# A Minibinder for an Archaeal XRE Family Transcriptional Regulator

The target is an XRE family transcriptional regulator from Archaea.

Target sequence: MVVTAQRFKESVQEIGGEIVASEIPGRTIKELRESMGVTQEEIGKLLGLRRETISRIENGNISPSFTSLKNFSRSIAALRAIRELFAREDASLIKKEEFNLLRPNFLRIYLNLPGQDVKLLYNLGEKGYLRSKKRILKVIK

Starting binder sequence: MTEKERRQEALAERVRERFGKILYEFYERFKMDEEEFEKAYEKVLELETEFVKVFVENDNPEVKRKVGGKIFEFFLDLLEKFERR

Everything below, structures and outcomes alike, is computed rather than measured: the comparisons are predictions of binding, based on how a model rates each interface.

## Step 1: asparagine in place of Phe72

Phe72 sits on the binder's third helix and is its most connected residue, lying against the target's Gly16, Val20, Phe66, Leu69 and Ser73. The swap puts a small polar amide there.

Asparagine in place of Phe72 vs. the starting design: predicted to be much weaker. The model no longer settles on a reliable way of docking the two proteins, so no new contacts can be read. The likely reason is that a polar side chain is a poor substitute for a large aromatic one on a mostly nonpolar surface. Phe72 stays.

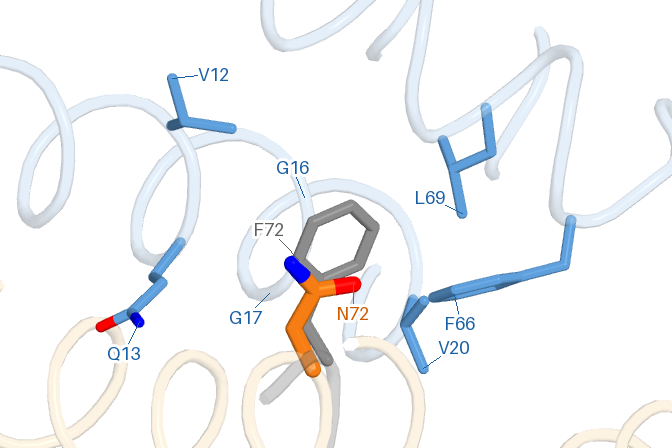
Asparagine in place of the binder's Phe72, with target residues including Gly16, Val20, Phe66 and Leu69; the old side chain is gray, the new one orange and the target's residues blue. Throughout, dashed lines are the polar contacts of just the one model drawn; only those that persist from model to model count as bonds in the text.

## Step 2: isoleucine in place of Arg65

Arg65 is near the start of the third helix and has no lasting contact with the target. The swap trades a long, positively charged side chain for a nonpolar one.

With isoleucine in place, the binder is predicted to match the best design so far, which is still the starting one. Ile65 now rests against the target's Glu14 and Glu18, and the binder's Glu73 gains a hydrogen bond to Gln13. These additions bring no predicted benefit, perhaps because a nonpolar side chain gains little from acidic neighbors. Arg65 is kept.

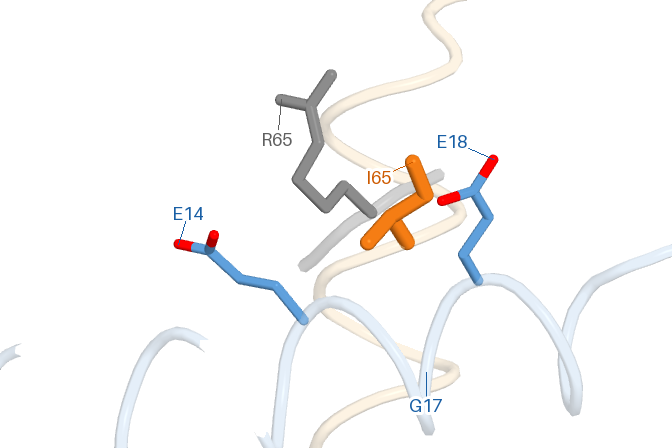
Isoleucine in place of the binder's Arg65, near the target's Glu14, Gly17 and Glu18.

## Step 3: phenylalanine in place of Glu25

Glu25, on the first helix, lies against the target's Ser65, and its side chain hydrogen-bonds to the backbone of Phe66. The swap replaces this acid with a bulky aromatic ring.

With phenylalanine at position 25, the overall complex seems more loosely bound, according to the prediction. Phe25 does pack against the target's Phe66, but the contact with Ser65 and the hydrogen bond are gone, and the binder's Arg29 loses its own hydrogen bond to Thr67. The ring's bulk may be what disturbs this polar edge. Glu25 stays.

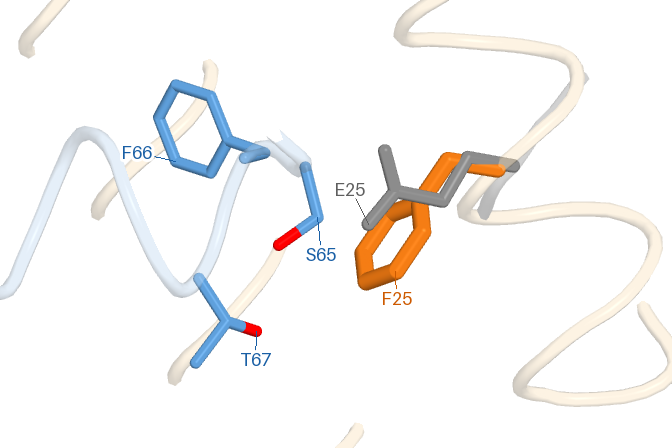
Phenylalanine in place of the binder's Glu25, beside the target's Ser65, Phe66 and Thr67.

## Step 4: phenylalanine in place of Leu76

Leu76, on the third helix, packs against the target's Phe66 and the side chain of Lys70. The swap keeps the position nonpolar but makes it larger and aromatic.

Phenylalanine in place of Leu76 vs. the best design so far: predicted to be equivalent. Phe76 holds both old contacts and extends to the target's Arg74, while the binder's Phe72 picks up Gln13. The wider reach earns nothing in the prediction, which suggests that leucine already covers the nonpolar part of this patch. Leu76 is retained.

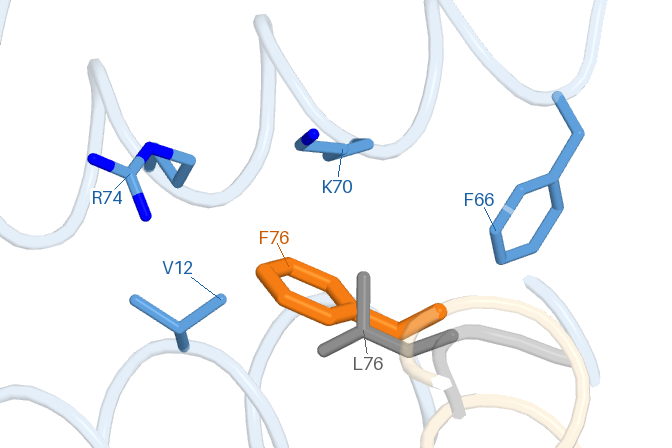
Phenylalanine in place of the binder's Leu76, near the target's Val12, Phe66, Lys70 and Arg74.

## Step 5: proline in place of Phe72

This swap returns to Phe72 and its broad set of contacts with Gly16, Val20, Phe66, Leu69 and Ser73. Proline is nonpolar, but it is much smaller than phenylalanine and fits badly within a helix.

With proline in place, the binder is predicted to underperform the best design so far by a wide margin. Again the model offers no trustworthy docked arrangement, so the contacts can't be compared. Losing the aromatic side chain probably matters here as it did with asparagine, though helix disruption could contribute and this swap can't separate the two. Phe72 stays.

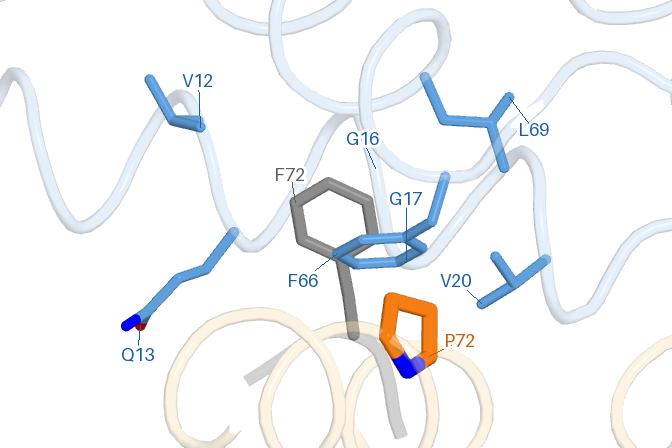
Proline in place of the binder's Phe72, laid onto the earlier design's pose, with target residues including Gly16, Val20, Phe66 and Leu69.

## Step 6: valine in place of Leu76

Position 76 comes up again, this time with a smaller side chain. Leu76 touches the target's Phe66 and Lys70, and valine keeps the nonpolar character with less bulk.

With valine at position 76, the overall complex seems more tightly bound, as modelled. Val76 keeps both contacts. Around it, the binder's Phe72 adds Gln13 and Lys70, and Val15 comes to rest on Ala21. A slimmer side chain may let its neighbors settle closer to the target. Valine is carried forward, and this becomes the best design so far.

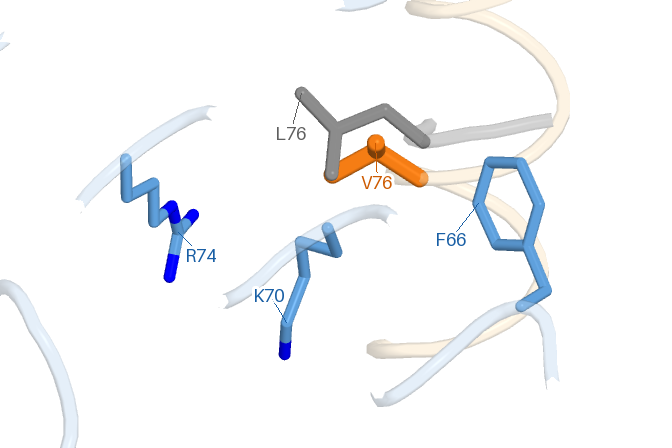
Valine in place of the binder's Leu76, near the target's Phe66, Lys70 and Arg74.

## Step 7: leucine in place of Phe75

Phe75, next door on the third helix, packs against the target's Phe66, one aromatic ring against another. Leucine remains nonpolar but has no ring.

Leucine in place of Phe75 vs. the best design so far: predicted to be weaker. Leu75 still meets Phe66. Elsewhere, the binder's Arg14 trades its salt bridge with Glu23 for packing on that residue and a hydrogen bond to the backbone of Ala21. Arg18 gains a hydrogen bond to the backbone of Glu23, while Leu11 loses Glu23 and Phe72 loses Val12. Leucine probably makes a poorer partner for the target's ring. Phe75 stays.

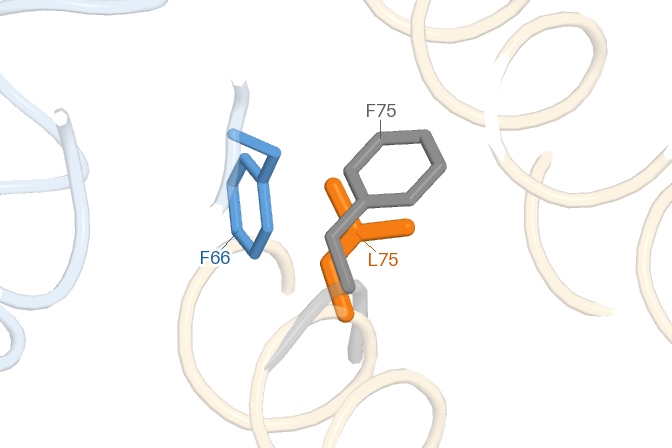
Leucine in place of the binder's Phe75, facing the target's Phe66.

## Step 8: methionine in place of Phe51

Phe51 is the second helix's contribution to the interface, and it packs on the target's Ala21. Methionine is also large and nonpolar, but flexible rather than aromatic.

With methionine in place, the binder is predicted to match the best design so far. Met51 still covers Ala21, although Arg14 loses its salt bridge with Glu23 and Val15 its contact with Ala21. Alanine is small and offers no ring to pair with, so a flexible nonpolar side chain may serve as well as an aromatic one. Phe51 is kept.

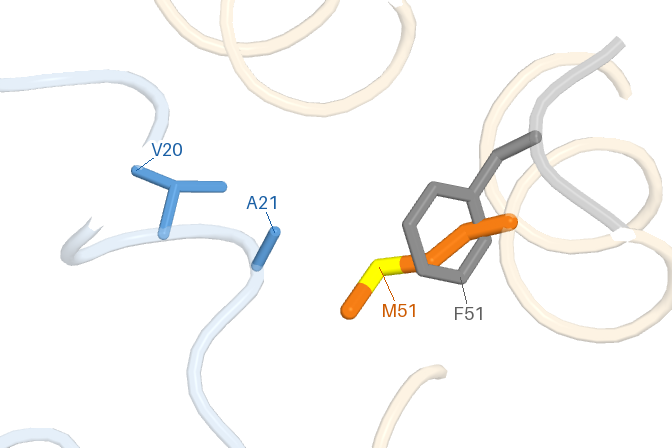
Methionine in place of the binder's Phe51, near the target's Val20 and Ala21.

## Step 9: leucine in place of Phe19

Phe19, on the first helix, only grazes the target's Val20. The swap removes a ring and leaves a smaller nonpolar side chain.

With leucine at position 19, the overall complex seems more tightly bound, again as a prediction. Leu19 itself touches Val20 no more than Phe19 did. The changes lie on the third helix, where Ile71 now packs on Val20, and Phe72 gains Ser73 but gives up Val20 and Leu69. This mixed exchange doesn't clearly explain the gain. Leucine is carried forward alongside Val76, giving a new best design so far.

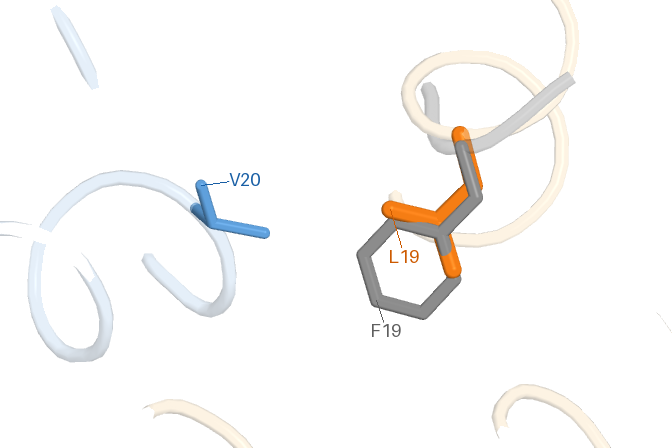
Leucine in place of the binder's Phe19, near the target's Val20.

## Step 10: leucine in place of Val63

Val63 lies at the beginning of the third helix, without a lasting contact to the target. Leucine is slightly larger and equally nonpolar.

Leucine in place of Val63 vs. the best design so far: predicted to be equivalent. Leu63 doesn't reach the target either, so a conservative change here has little means of affecting the interface directly. Val63 stays.

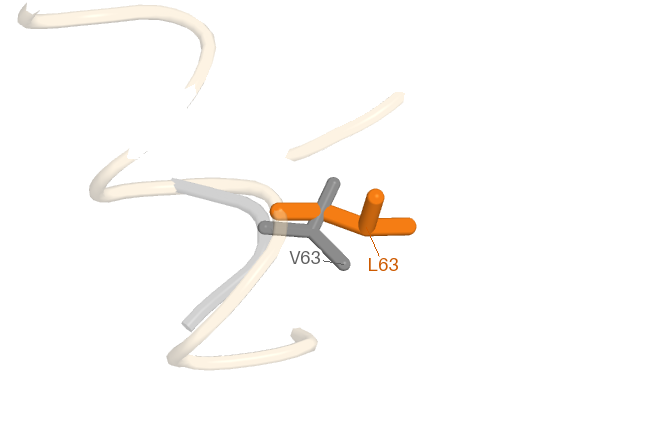
Leucine in place of the binder's Val63, with no target residue close enough to be drawn.

## Step 11: alanine in place of Leu45

Leu45 is on the second helix and makes no steady contact with the target. Alanine strips away most of its nonpolar side chain.

With alanine in place, the binder is predicted to match the best design so far. Ala45 is just as remote from the target, which fits the unchanged result. That says nothing certain about the binder's own stability, which could still depend on leucine's bulk. Leu45 is retained.

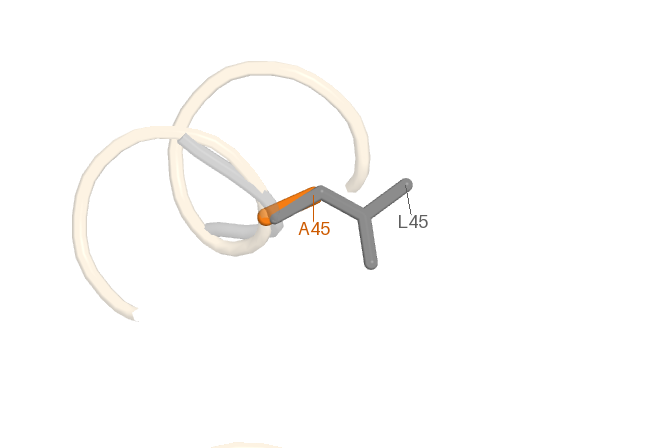
Alanine in place of the binder's Leu45, with no target residue close enough to be drawn.

## Step 12: lysine in place of Glu9

Glu9, early in the first helix, has no steady partner on the target. The swap reverses its charge from negative to positive.

With lysine at position 9, the overall complex seems just as tightly bound in the model. Lys9 finds no partner either, and the only new contact is distant, between the binder's Leu79 and the target's Phe66. Even a reversed charge seems to matter little this far from the interface. Glu9 stays.

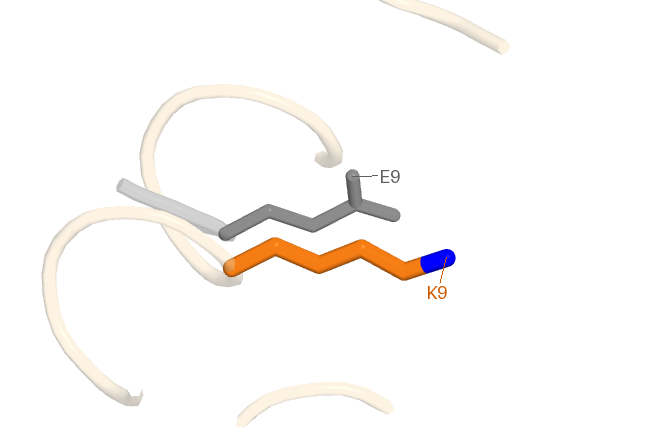
Lysine in place of the binder's Glu9, with no target residue close enough to be drawn.

## Step 13: threonine in place of Asp33

Asp33 belongs to the loop after the first helix and doesn't hold on to the target. Threonine removes the negative charge but remains polar.

Threonine in place of Asp33 vs. the best design so far: predicted to be equivalent. Thr33 makes no steady contact, and the rest of the interface is unchanged, as might be expected for a loop position away from the target. Asp33 is kept.

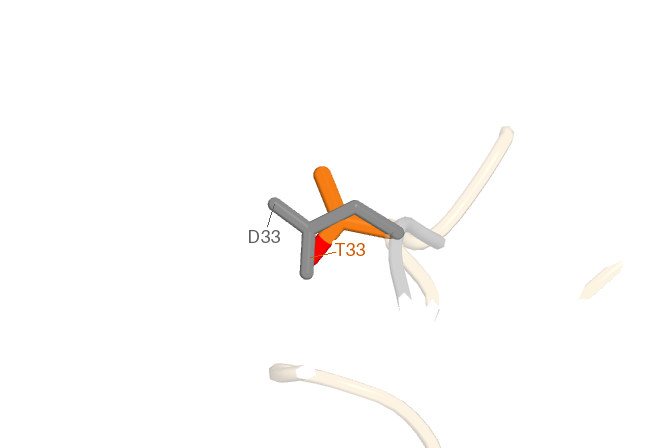
Threonine in place of the binder's Asp33, with no target residue close enough to be drawn.

## Step 14: aspartate in place of Glu80

Glu80, on the third helix, forms a salt bridge with the target's Lys70. Aspartate carries the same charge on a shorter side chain.

With aspartate in place, the binder is predicted to match the best design so far. Asp80 keeps the salt bridge, so the negative charge probably counts for more here than the side chain's length. Glu80 stays.

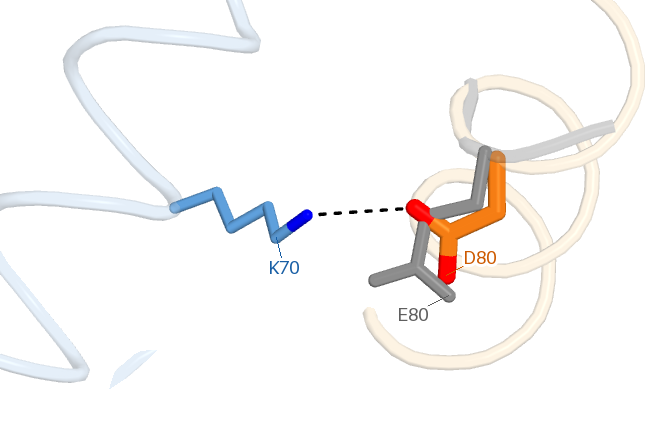
Aspartate in place of the binder's Glu80, opposite the target's Lys70.

## Step 15: alanine in place of Val15

Val15, on the first helix, packs on the target's Ala21. Alanine is nonpolar too, but considerably smaller.

With alanine at position 15, the overall complex seems more loosely bound, by the model's estimate. Ala15 no longer holds Ala21, and nearby Leu11 loses Glu23 while Arg18 loses its packing on Val20. The smaller side chain probably leaves too little nonpolar surface to cover this spot. Val15 stays.

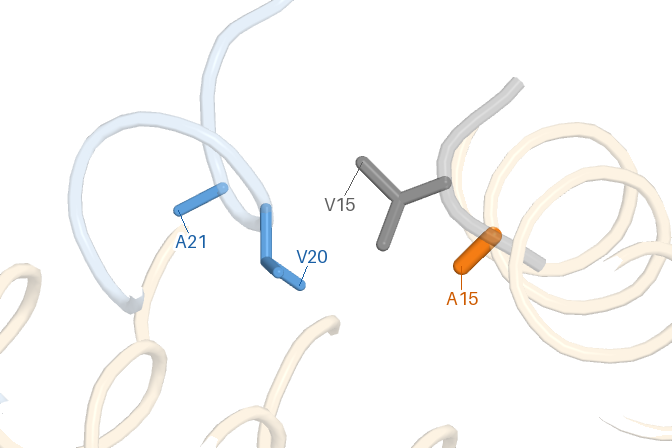
Alanine in place of the binder's Val15, near the target's Val20 and Ala21.

## Step 16: alanine in place of Glu25

Here position 25 is trimmed instead of enlarged. Glu25 lies against Ser65 and hydrogen-bonds to the backbone of Phe66, and alanine can do little of either.

Alanine in place of Glu25 vs. the best design so far: predicted to be equivalent. Ala25 has no steady contact with the target, so both interactions appear dispensable in the model. That supports blaming phenylalanine's bulk, rather than the missing hydrogen bond, for the weaker result in step 3. Glu25 is kept.

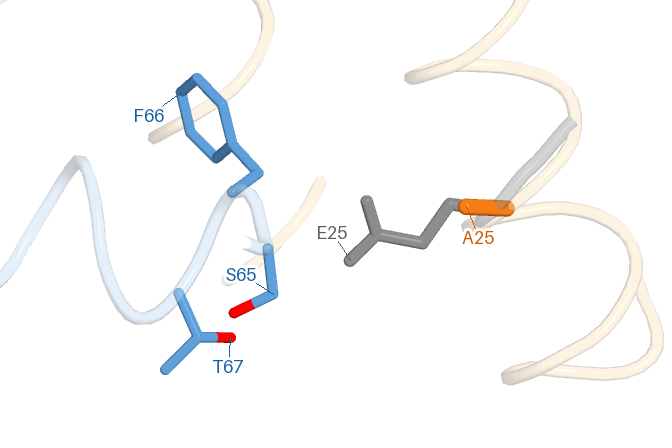
Alanine in place of the binder's Glu25, near the target's Ser65, Phe66 and Thr67.

## Step 17: threonine in place of Phe26

Phe26, on the first helix, packs on the target's Phe66. Threonine is small and partly polar.

With threonine in place, the binder is predicted to underperform the best design so far by a large margin. Thr26 has no steady contact, and neighboring Glu25 loses both Ser65 and its hydrogen bond to the backbone of Phe66. A new salt bridge between the binder's Glu83 and Lys70 doesn't make up for this. The main cost is probably the lost nonpolar, aromatic packing on Phe66. Phe26 stays.

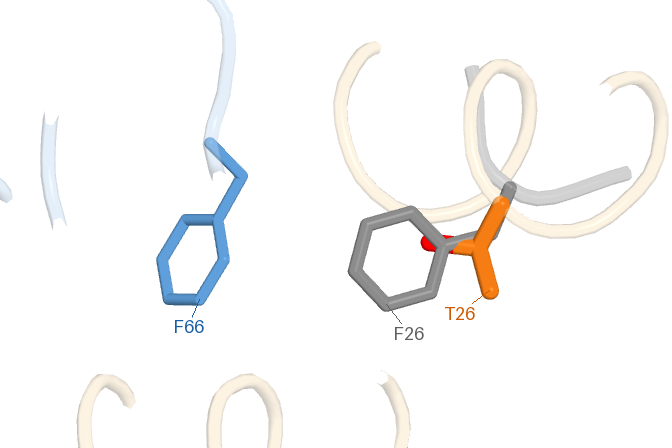
Threonine in place of the binder's Phe26, facing the target's Phe66.

## Step 18: tryptophan in place of Glu83

Glu83, near the end of the third helix, makes only fleeting contact with the target's Thr67 and Lys70. The swap exchanges its negative charge for a large aromatic side chain.

With tryptophan at position 83, the overall complex seems more loosely bound, as predicted. Trp83 finds no steady contact of its own. Losing a negative charge near Lys70 may contribute, but the contacts alone don't settle the matter. Glu83 stays.

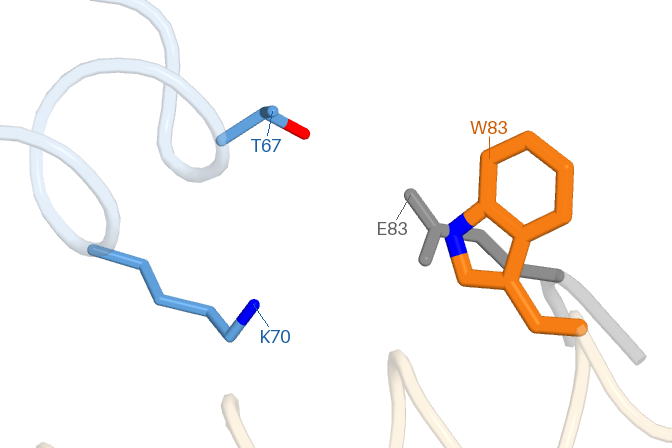
Tryptophan in place of the binder's Glu83, near the target's Thr67 and Lys70.

## The final design

The overall best is the design from step 9, which differs from the start by valine at position 76 and leucine at position 19. It is predicted to bind better than the starting design.

Final binder sequence: MTEKERRQEALAERVRERLGKILYEFYERFKMDEEEFEKAYEKVLELETEFVKVFVENDNPEVKRKVGGKIFEFFVDLLEKFERR

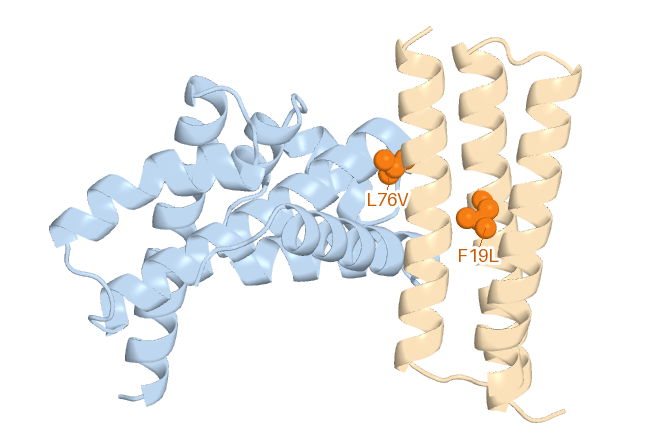
The whole final complex, with the target pale blue, the binder pale orange and the side chains that differ from the start shown as orange spheres.

## What this target wants from a binder

The predictions favor a nonpolar core built around the target's Phe66. Position 72 carries the most contacts and calls for a large aromatic side chain; both asparagine and proline cost heavily there. Position 26 also favors phenylalanine, with threonine far worse, and position 75 favors phenylalanine over leucine. At position 76, nonpolar side chains of several sizes work, but compact valine comes out ahead.

Near Val20 and Ala21, the predictions favor valine over alanine at position 15 and accept either phenylalanine or methionine at 51. Leucine is preferred to phenylalanine at 19, for reasons the contacts leave open.

Lys70 is well served by an acid at position 80, whether glutamate or aspartate. Position 25 tolerates glutamate or alanine but not bulky phenylalanine, and tryptophan is best avoided at 83. The single swaps tried at positions 9, 33, 45, 63 and 65 change little, so the predictions favor spending effort on the nonpolar core first.